# Designing a minibinder against a sea urchin BRA-3-like lectin

This site posed the problem of covering an uneven, largely nonpolar surface while satisfying the backbone hydrogen bonds of a strand edge. Aliphatic residues and prolines lay on one side of that strand, and a helical face mixing phenylalanines with polar groups lay on the other. The target was a BRA-3-like lectin from Diadema antillarum, possibly a single domain of it. All structures and binding outcomes here were computed, not measured.

Target sequence: MSTTTWYEAFDFCDTLPPVQIGLEYRYPSLLVFESFVEFDFFVNEIASNNSSPSDSYWLNCNDLAVEGEWICLVDREGNTTQFRNWRTGEPNNWHNGVDGQDCGRSWYETFEYDDLFCDNNGKVKPACHVRVSP

Starting binder, 67 residues: NLKWLIIMPDYDNELEVFLLIDDDDDDLEEIAVEIVEEAFPDYEIVEVEVLRRRRGYTLFRVRLRRR

The two are predicted to dock like this:
Amino acid sequence: MSTTTWYEAFDFCDTLPPVQIGLEYRYPSLLVFESFVEFDFFVNEIASNNSSPSDSYWLNCNDLAVEGEWICLVDREGNTTQFRNWRTGEPNNWHNGVDGQDCGRSWYETFEYDDLFCDNNGKVKPACHVRVSP
Amino acid sequence: NLKWLIIMPDYDNELEVFLLIDDDDDDLEEIAVEIVEEAFPDYEIVEVEVLRRRRGYTLFRVRLRRR
Repeated sequence: MSTTTWYEAFDFCDTLPPVQIGLEYRYPSLLVFESFVEFDFFVNEIASNNSSPSDSYWLNCNDLAVEGEWICLVDREGNTTQFRNWRTGEPNNWHNGVDGQDCGRSWYETFEYDDLFCDNNGKVKPACHVRVSP
Repeated sequence: NLKWLIIMPDYDNELEVFLLIDDDDDDLEEIAVEIVEEAFPDYEIVEVEVLRRRRGYTLFRVRLRRR
């Protein structure tokens, strides 16, 4: 599975066709967790079984609109979650003297959240989710 | 009930779809296949695997290839 920028991962997920569940259509979007249970399940059941040791996954979280104000989107309609699982010390405002690590990823070691330049390529893989239960 | 659906691209023409269904009934594979076939009509299913079966849930991995 190839790595992408955050923008490429977002676009991939945001252009997938809807999933029909009963009489409703639900639209995929970039991976995000709304609770520790979802996070823990992804790490233990999906990532651990399907990952090489260095895999990381983009999250639908960024502070692109207002620096330092992180937003995590749960769908294509602008709904958000307040759930966060940052690594200790993240997100940080300092990385080699450069601000603007504006996108969230699930870090390979513990899959806790870390921030990275959104146009970084070669480190992070795309994953999409379909929000099923509000 | 479907609880989660995760989609991961694999190569340019394949997808892996992970479905968490909160039931451990044996006919859940048929339900998982139906959901995936309806959602991804341009793909064919090439593999269905039960990754985990526990009291209260079954986790499927469905591998798809673009037609």

The binder's first strand paired with target C128 and V130, its sheet faced the helix bearing target F41, E45 and I46, and the end of its own helix met target P17 and V19. Each candidate was compared with the baseline, the best design up to that point. Mutations always refer to the binder.

## W4E and D23I

W4, in the first strand, packed against target F33, F41 and F42, while loop residue D23 had no steady contact. The mutations left an equally good binder in the prediction, and the baseline stood. E4 kept only F41, and I23 made no lasting contact. The large aromatic ring appeared dispensable.

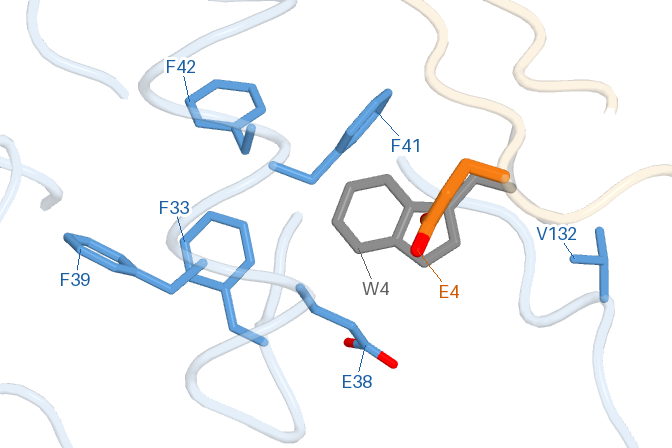
W4E near target F33, F41 and F42, with the old side chain gray, the new one orange and target residues blue. Throughout, dashed lines are the polar contacts of just the one model drawn; the text follows the consensus of the predictions, so the two can differ.

## L5W and E38N

L5 lay against target V130 and shared backbone hydrogen bonding with it, and helix residue E38 grazed target Q20. Relative to the baseline, this candidate was predicted to bind worse and was dropped. W5 kept the pairing and added target V19, while N38 had no stable partner. The indole may have been too bulky, though neither mutation was isolated.

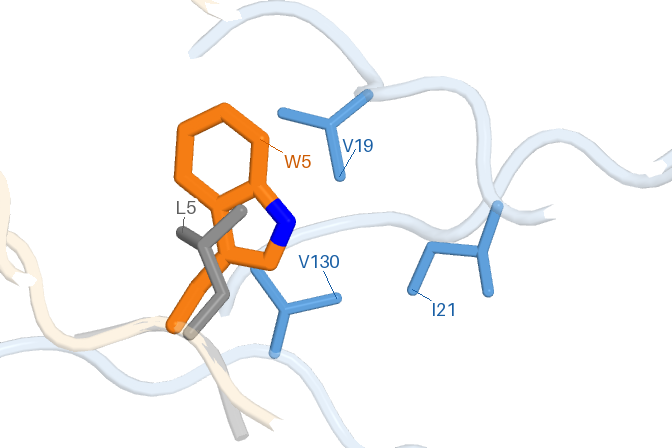
L5W beside target V19, I21 and V130.

## E38H and Y57H

Binder E38 only brushed target Q20, whereas binder Y57, in the fourth strand, packed on target F41 and hydrogen-bonded to E45. Carrying both histidines, the binder formed a modelled interaction that matched the baseline's, so neither was kept. H38 packed and hydrogen-bonded with Q20, but H57 lost contact. The effects may have cancelled, or both may have been small.

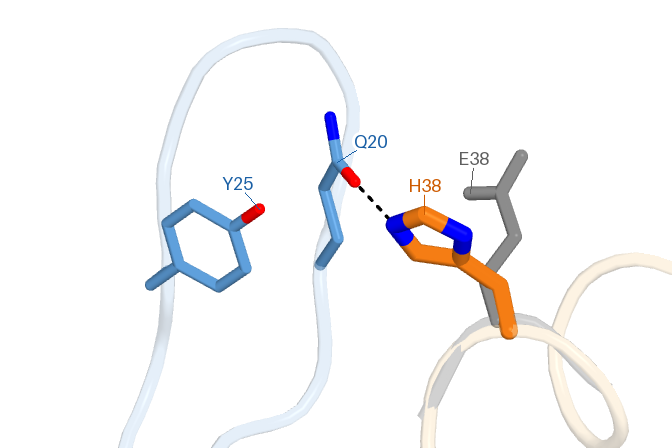
E38H near target Q20 and Y25.

## W4L and F18Y

W4 touched the target's phenylalanine cluster, and F18, in the second strand, rested on target I46 and N50. Predicted affinity was neither gained nor lost, leaving the baseline unchanged. L4 retained only F41, and Y18 only I46. Again, position 4 seemed not to need tryptophan.

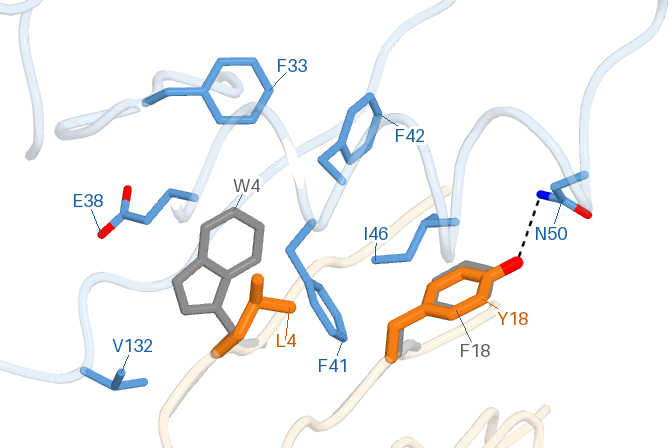
W4L and F18Y among target F33, F41, F42, I46 and N50.

## M8I and P9S

In the first strand, M8 reached target M1, F42, Y57 and A127, and P9 sat against target F12 and P126. The mutations left a weaker predicted binder and were discarded. I8 kept only target Y57 and S9 only F12, although binder D10 gained a salt bridge to target K125. Losing methionine's flexible reach, proline's nonpolar ring, or both probably loosened the packing.

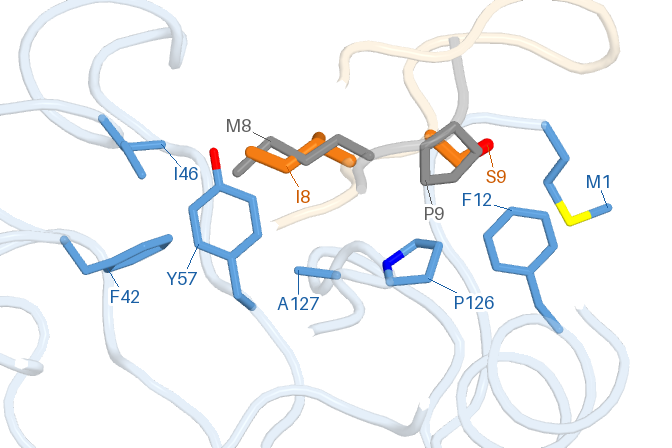
M8I and P9S with target M1, F12, F42, Y57, P126 and A127.

## L5S and L59F

L5 covered target V130, and L59, in the fourth strand, lay against target F41 and E45. Compared with the baseline, the candidate probably bound worse, according to the prediction, and was not retained. S5 preserved the pairing and contact with V130, and F59 added target I46. Serine may have buried too little nonpolar surface, but the phenylalanine could also have been responsible.

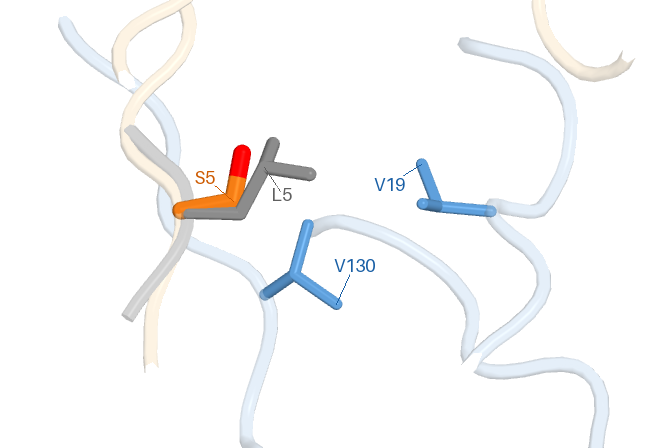
L5S next to target V19 and V130.

## I7V and P9T

I7 packed on target L16 and P28 while pairing with the C128 backbone, and P9 touched target F12 and P126. With these mutations, the modelled interaction was weaker than the baseline's, and both were set aside. V7 no longer reached P28. T9 lost P126 but packed on target M1 and hydrogen-bonded to its backbone. That polar gain apparently did not make up for thinner nonpolar packing.

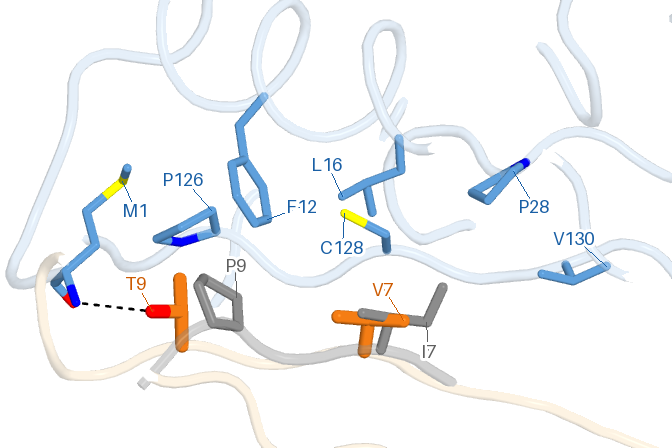
I7V and P9T around target M1, F12, L16, P28 and P126.

## L5H

L5, the residue paired with and packed against target V130, was changed alone. A large amount of predicted affinity was lost, and leucine stayed. H5 kept the backbone pairing and touched target I21 as well as V130. A polar ring was probably costly among these aliphatic groups. Together with the tryptophan and serine candidates, this suggested that the position needed both moderate size and nonpolar character.

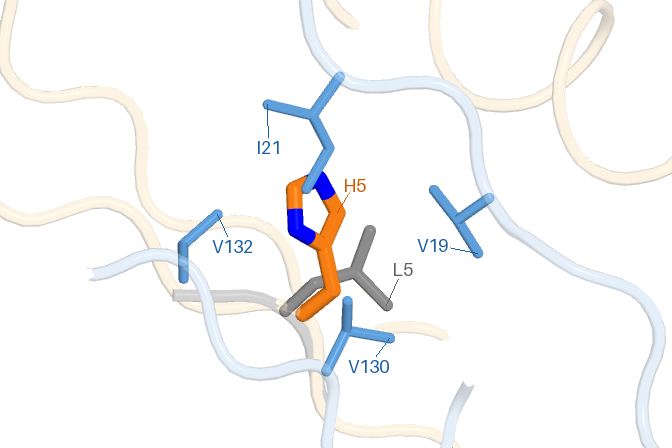
L5H amid target V19, I21, V130 and V132.

## D10L and L20M

D10, in the first strand, grazed target M1, and L20, in the second, packed on target F41. The mutations left a binder predicted to be about as good, and the baseline remained. L10 found no steady partner, while M20 still covered F41, plausibly because one flexible nonpolar chain could stand in for another.

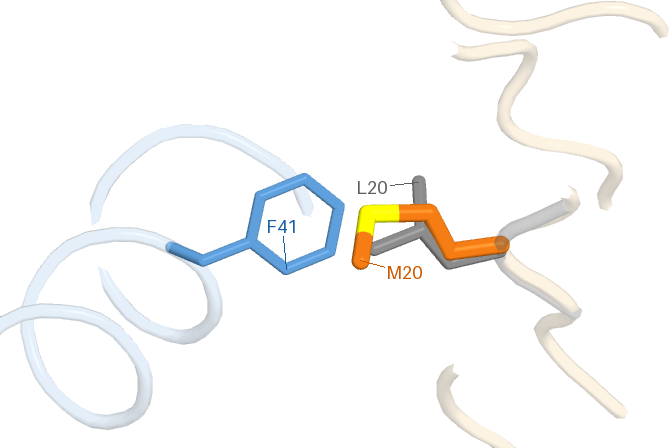
L20M beside target F41.

## L2V

L2, in the N-terminal loop, contacted target I21 and V132. Relative to the baseline, the valine variant was predicted to bind better, and it became the new baseline. V2 kept I21 but gave up V132, and binder M8 lost target M1. The contacts did not explain the gain, though a compact, branched side chain may have settled more easily against I21.

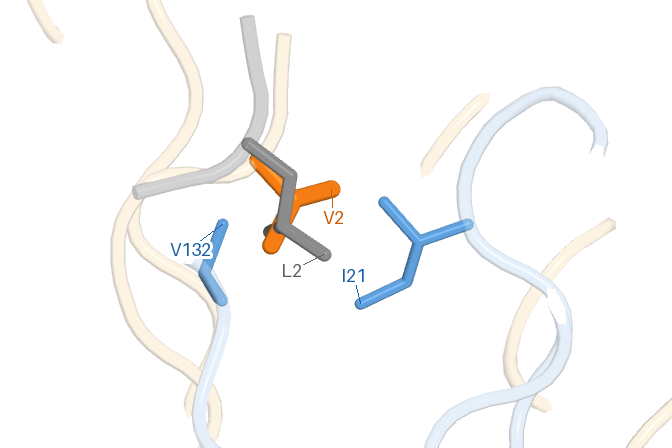
L2V near target I21 and V132.

## W4S and A39T

In this baseline W4 lay against target E38 and F41, and helix residue A39 touched target V19. Carrying both mutations, the binder formed a stronger predicted interaction and became the baseline. S4 merely skimmed target F41 and V132, while T39 packed on both P17 and V19. Threonine may have filled a small gap, or removing tryptophan may have eased crowding. Their contributions were not separated.

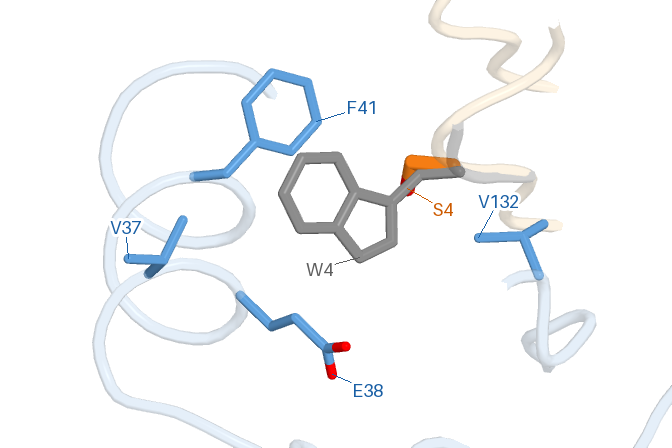
W4S with target V37, E38, F41 and V132.

## I6W and F40W

I6, in the first strand, packed on target I46 and H129, and F40, in the loop after the helix, rested on target P17. Computed affinity neither rose nor fell appreciably, so the baseline was kept. W6 added target F41 and F42, although binder L59 lost F41, and W40 stayed on P17. Both sites seemed to accommodate a larger ring, with no net benefit.

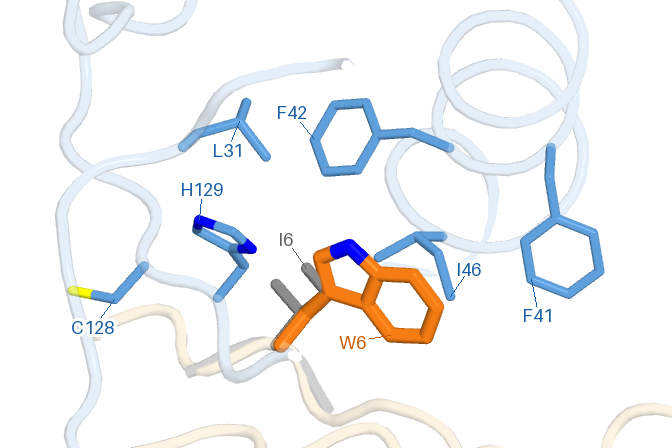
I6W among target F41, F42, I46 and H129.

## F40L and R61E

F40 lay on target P17, while R61, in the fourth strand, had no steady contact. The mutations left a far weaker predicted binder and were rejected. L40 left P17 and only grazed target L16, E61 found no partner, and binder I7 lost target P28. Loss of aromatic packing against proline was a plausible cause, though the charge reversal could have contributed.

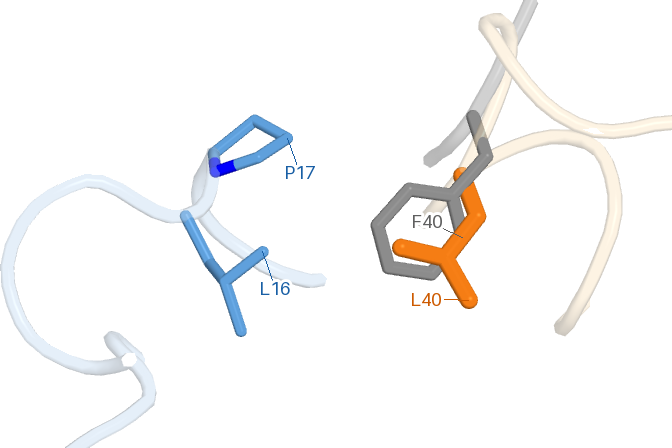
F40L near target L16 and P17.

## F40M

F40, the ring against target P17, was replaced on its own. Against the baseline, this candidate was expected to bind far worse, so phenylalanine remained. M40 still touched P17, but binder I7 again lost target P28. Since the tryptophan candidate had held level, a broad aromatic face was probably needed here, both to cover the proline and perhaps to support neighbouring packing.

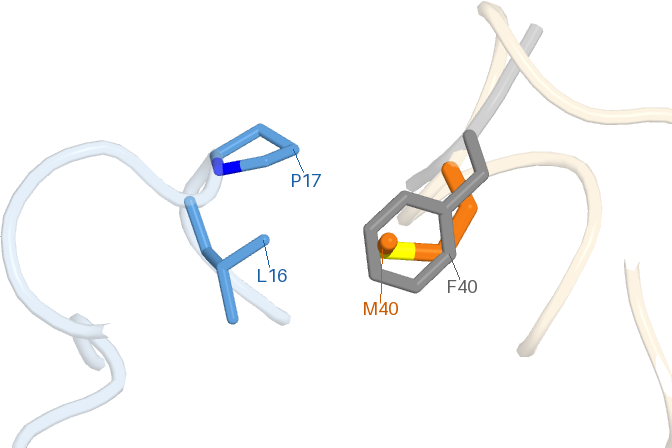
F40M beside target L16 and P17.

## K3V and E16Y

K3, in the first strand, brushed target V132, and E16, in the second, now only brushed target N50. With these mutations, the modelled interaction matched the baseline's, and neither was adopted. V3 remained marginal and Y16 made no steady contact, so little had apparently changed at the interface.

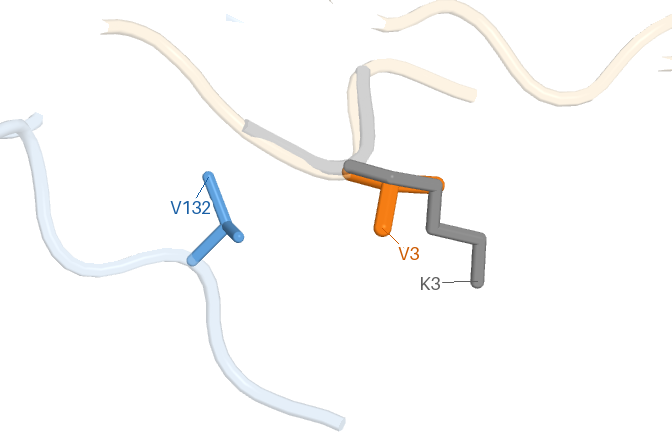
K3V next to target V132.

## V2L and T39L

V2 packed on target I21, and T39 on target P17 and V19. As a result of these mutations, much predicted affinity was lost, and the baseline held. Both leucines kept those partners, but binder F40 lost P17 and binder M8 lost target M1 and A127. L39 may have crowded F40 off the proline. However, V2L also undid an earlier gain, so the loss could not be assigned to L39 alone.

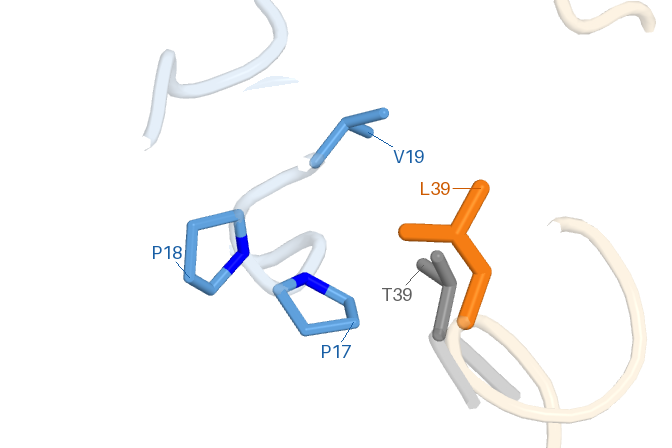
T39L with target P17, P18 and V19.

## E16R and L20R

In the second strand, E16 made glancing contact with target N50, and L20 packed on target F41. The mutations left a stronger predicted binder, and both were carried forward. R16 hydrogen-bonded to the N50 backbone, and R20 still lay on F41, which binder Y57 also contacted again. Arginine could donate to a backbone carbonyl as glutamate could not, and the added positive charge may have suited this acidic target. Neither mutation was tested alone.

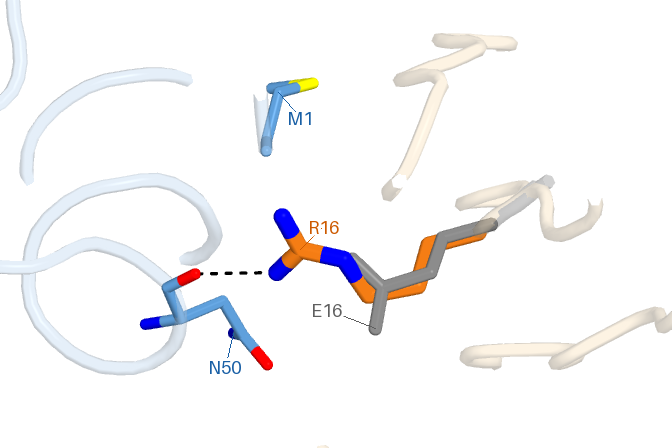
E16R near target M1 and N50.

## The final design and what this target wants

The best design combined L2V, W4S, A39T, E16R and L20R. It was predicted to bind far better than the start, with a confidently modelled interface.

Final sequence: NVKSLIIMPDYDNELRVFLRIDDDDDDLEEIAVEIVEETFPDYEIVEVEVLRRRRGYTLFRVRLRRR

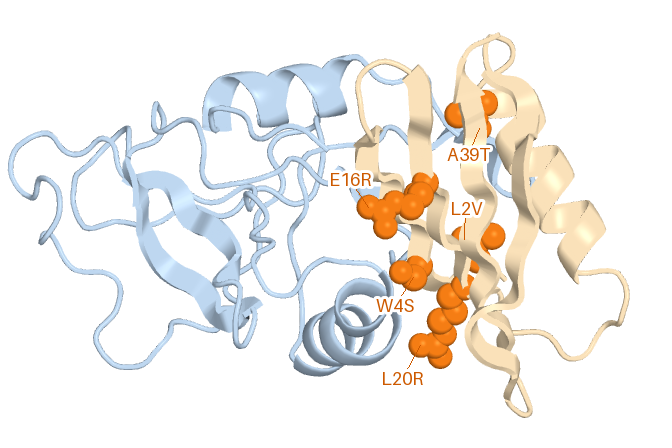
The final complex, with the target pale blue, the binder pale orange and side chains that differ from the start as orange spheres.

The predictions favored a first strand paired with target C128 and V130 and lined with nonpolar side chains. Binder L5 covered V130, I6 met I46 and H129, I7 reached L16 and P28, M8 extended to the target's F42, Y57 and A127, and P9 met F12 and P126. They also favored an aromatic residue at binder position 40 over target P17. The clearest single-mutation evidence supported L5, F40 and a compact valine at position 2 against target I21.

Evidence from paired mutations favored serine at position 4 with threonine at 39, and arginines at 16 and 20. In the final model, binder F18, R20, Y57 and L59 covered the target's helical face, R52 formed a salt bridge with target E45, and R16 and R61 hydrogen-bonded to target N50.

The predictions argued against a polar or oversized residue at position 5, a nonaromatic one at 40, trimming or replacing the side chains at 7 to 9, and probably leucine at 39. Extra contacts alone were a poor guide to predicted affinity.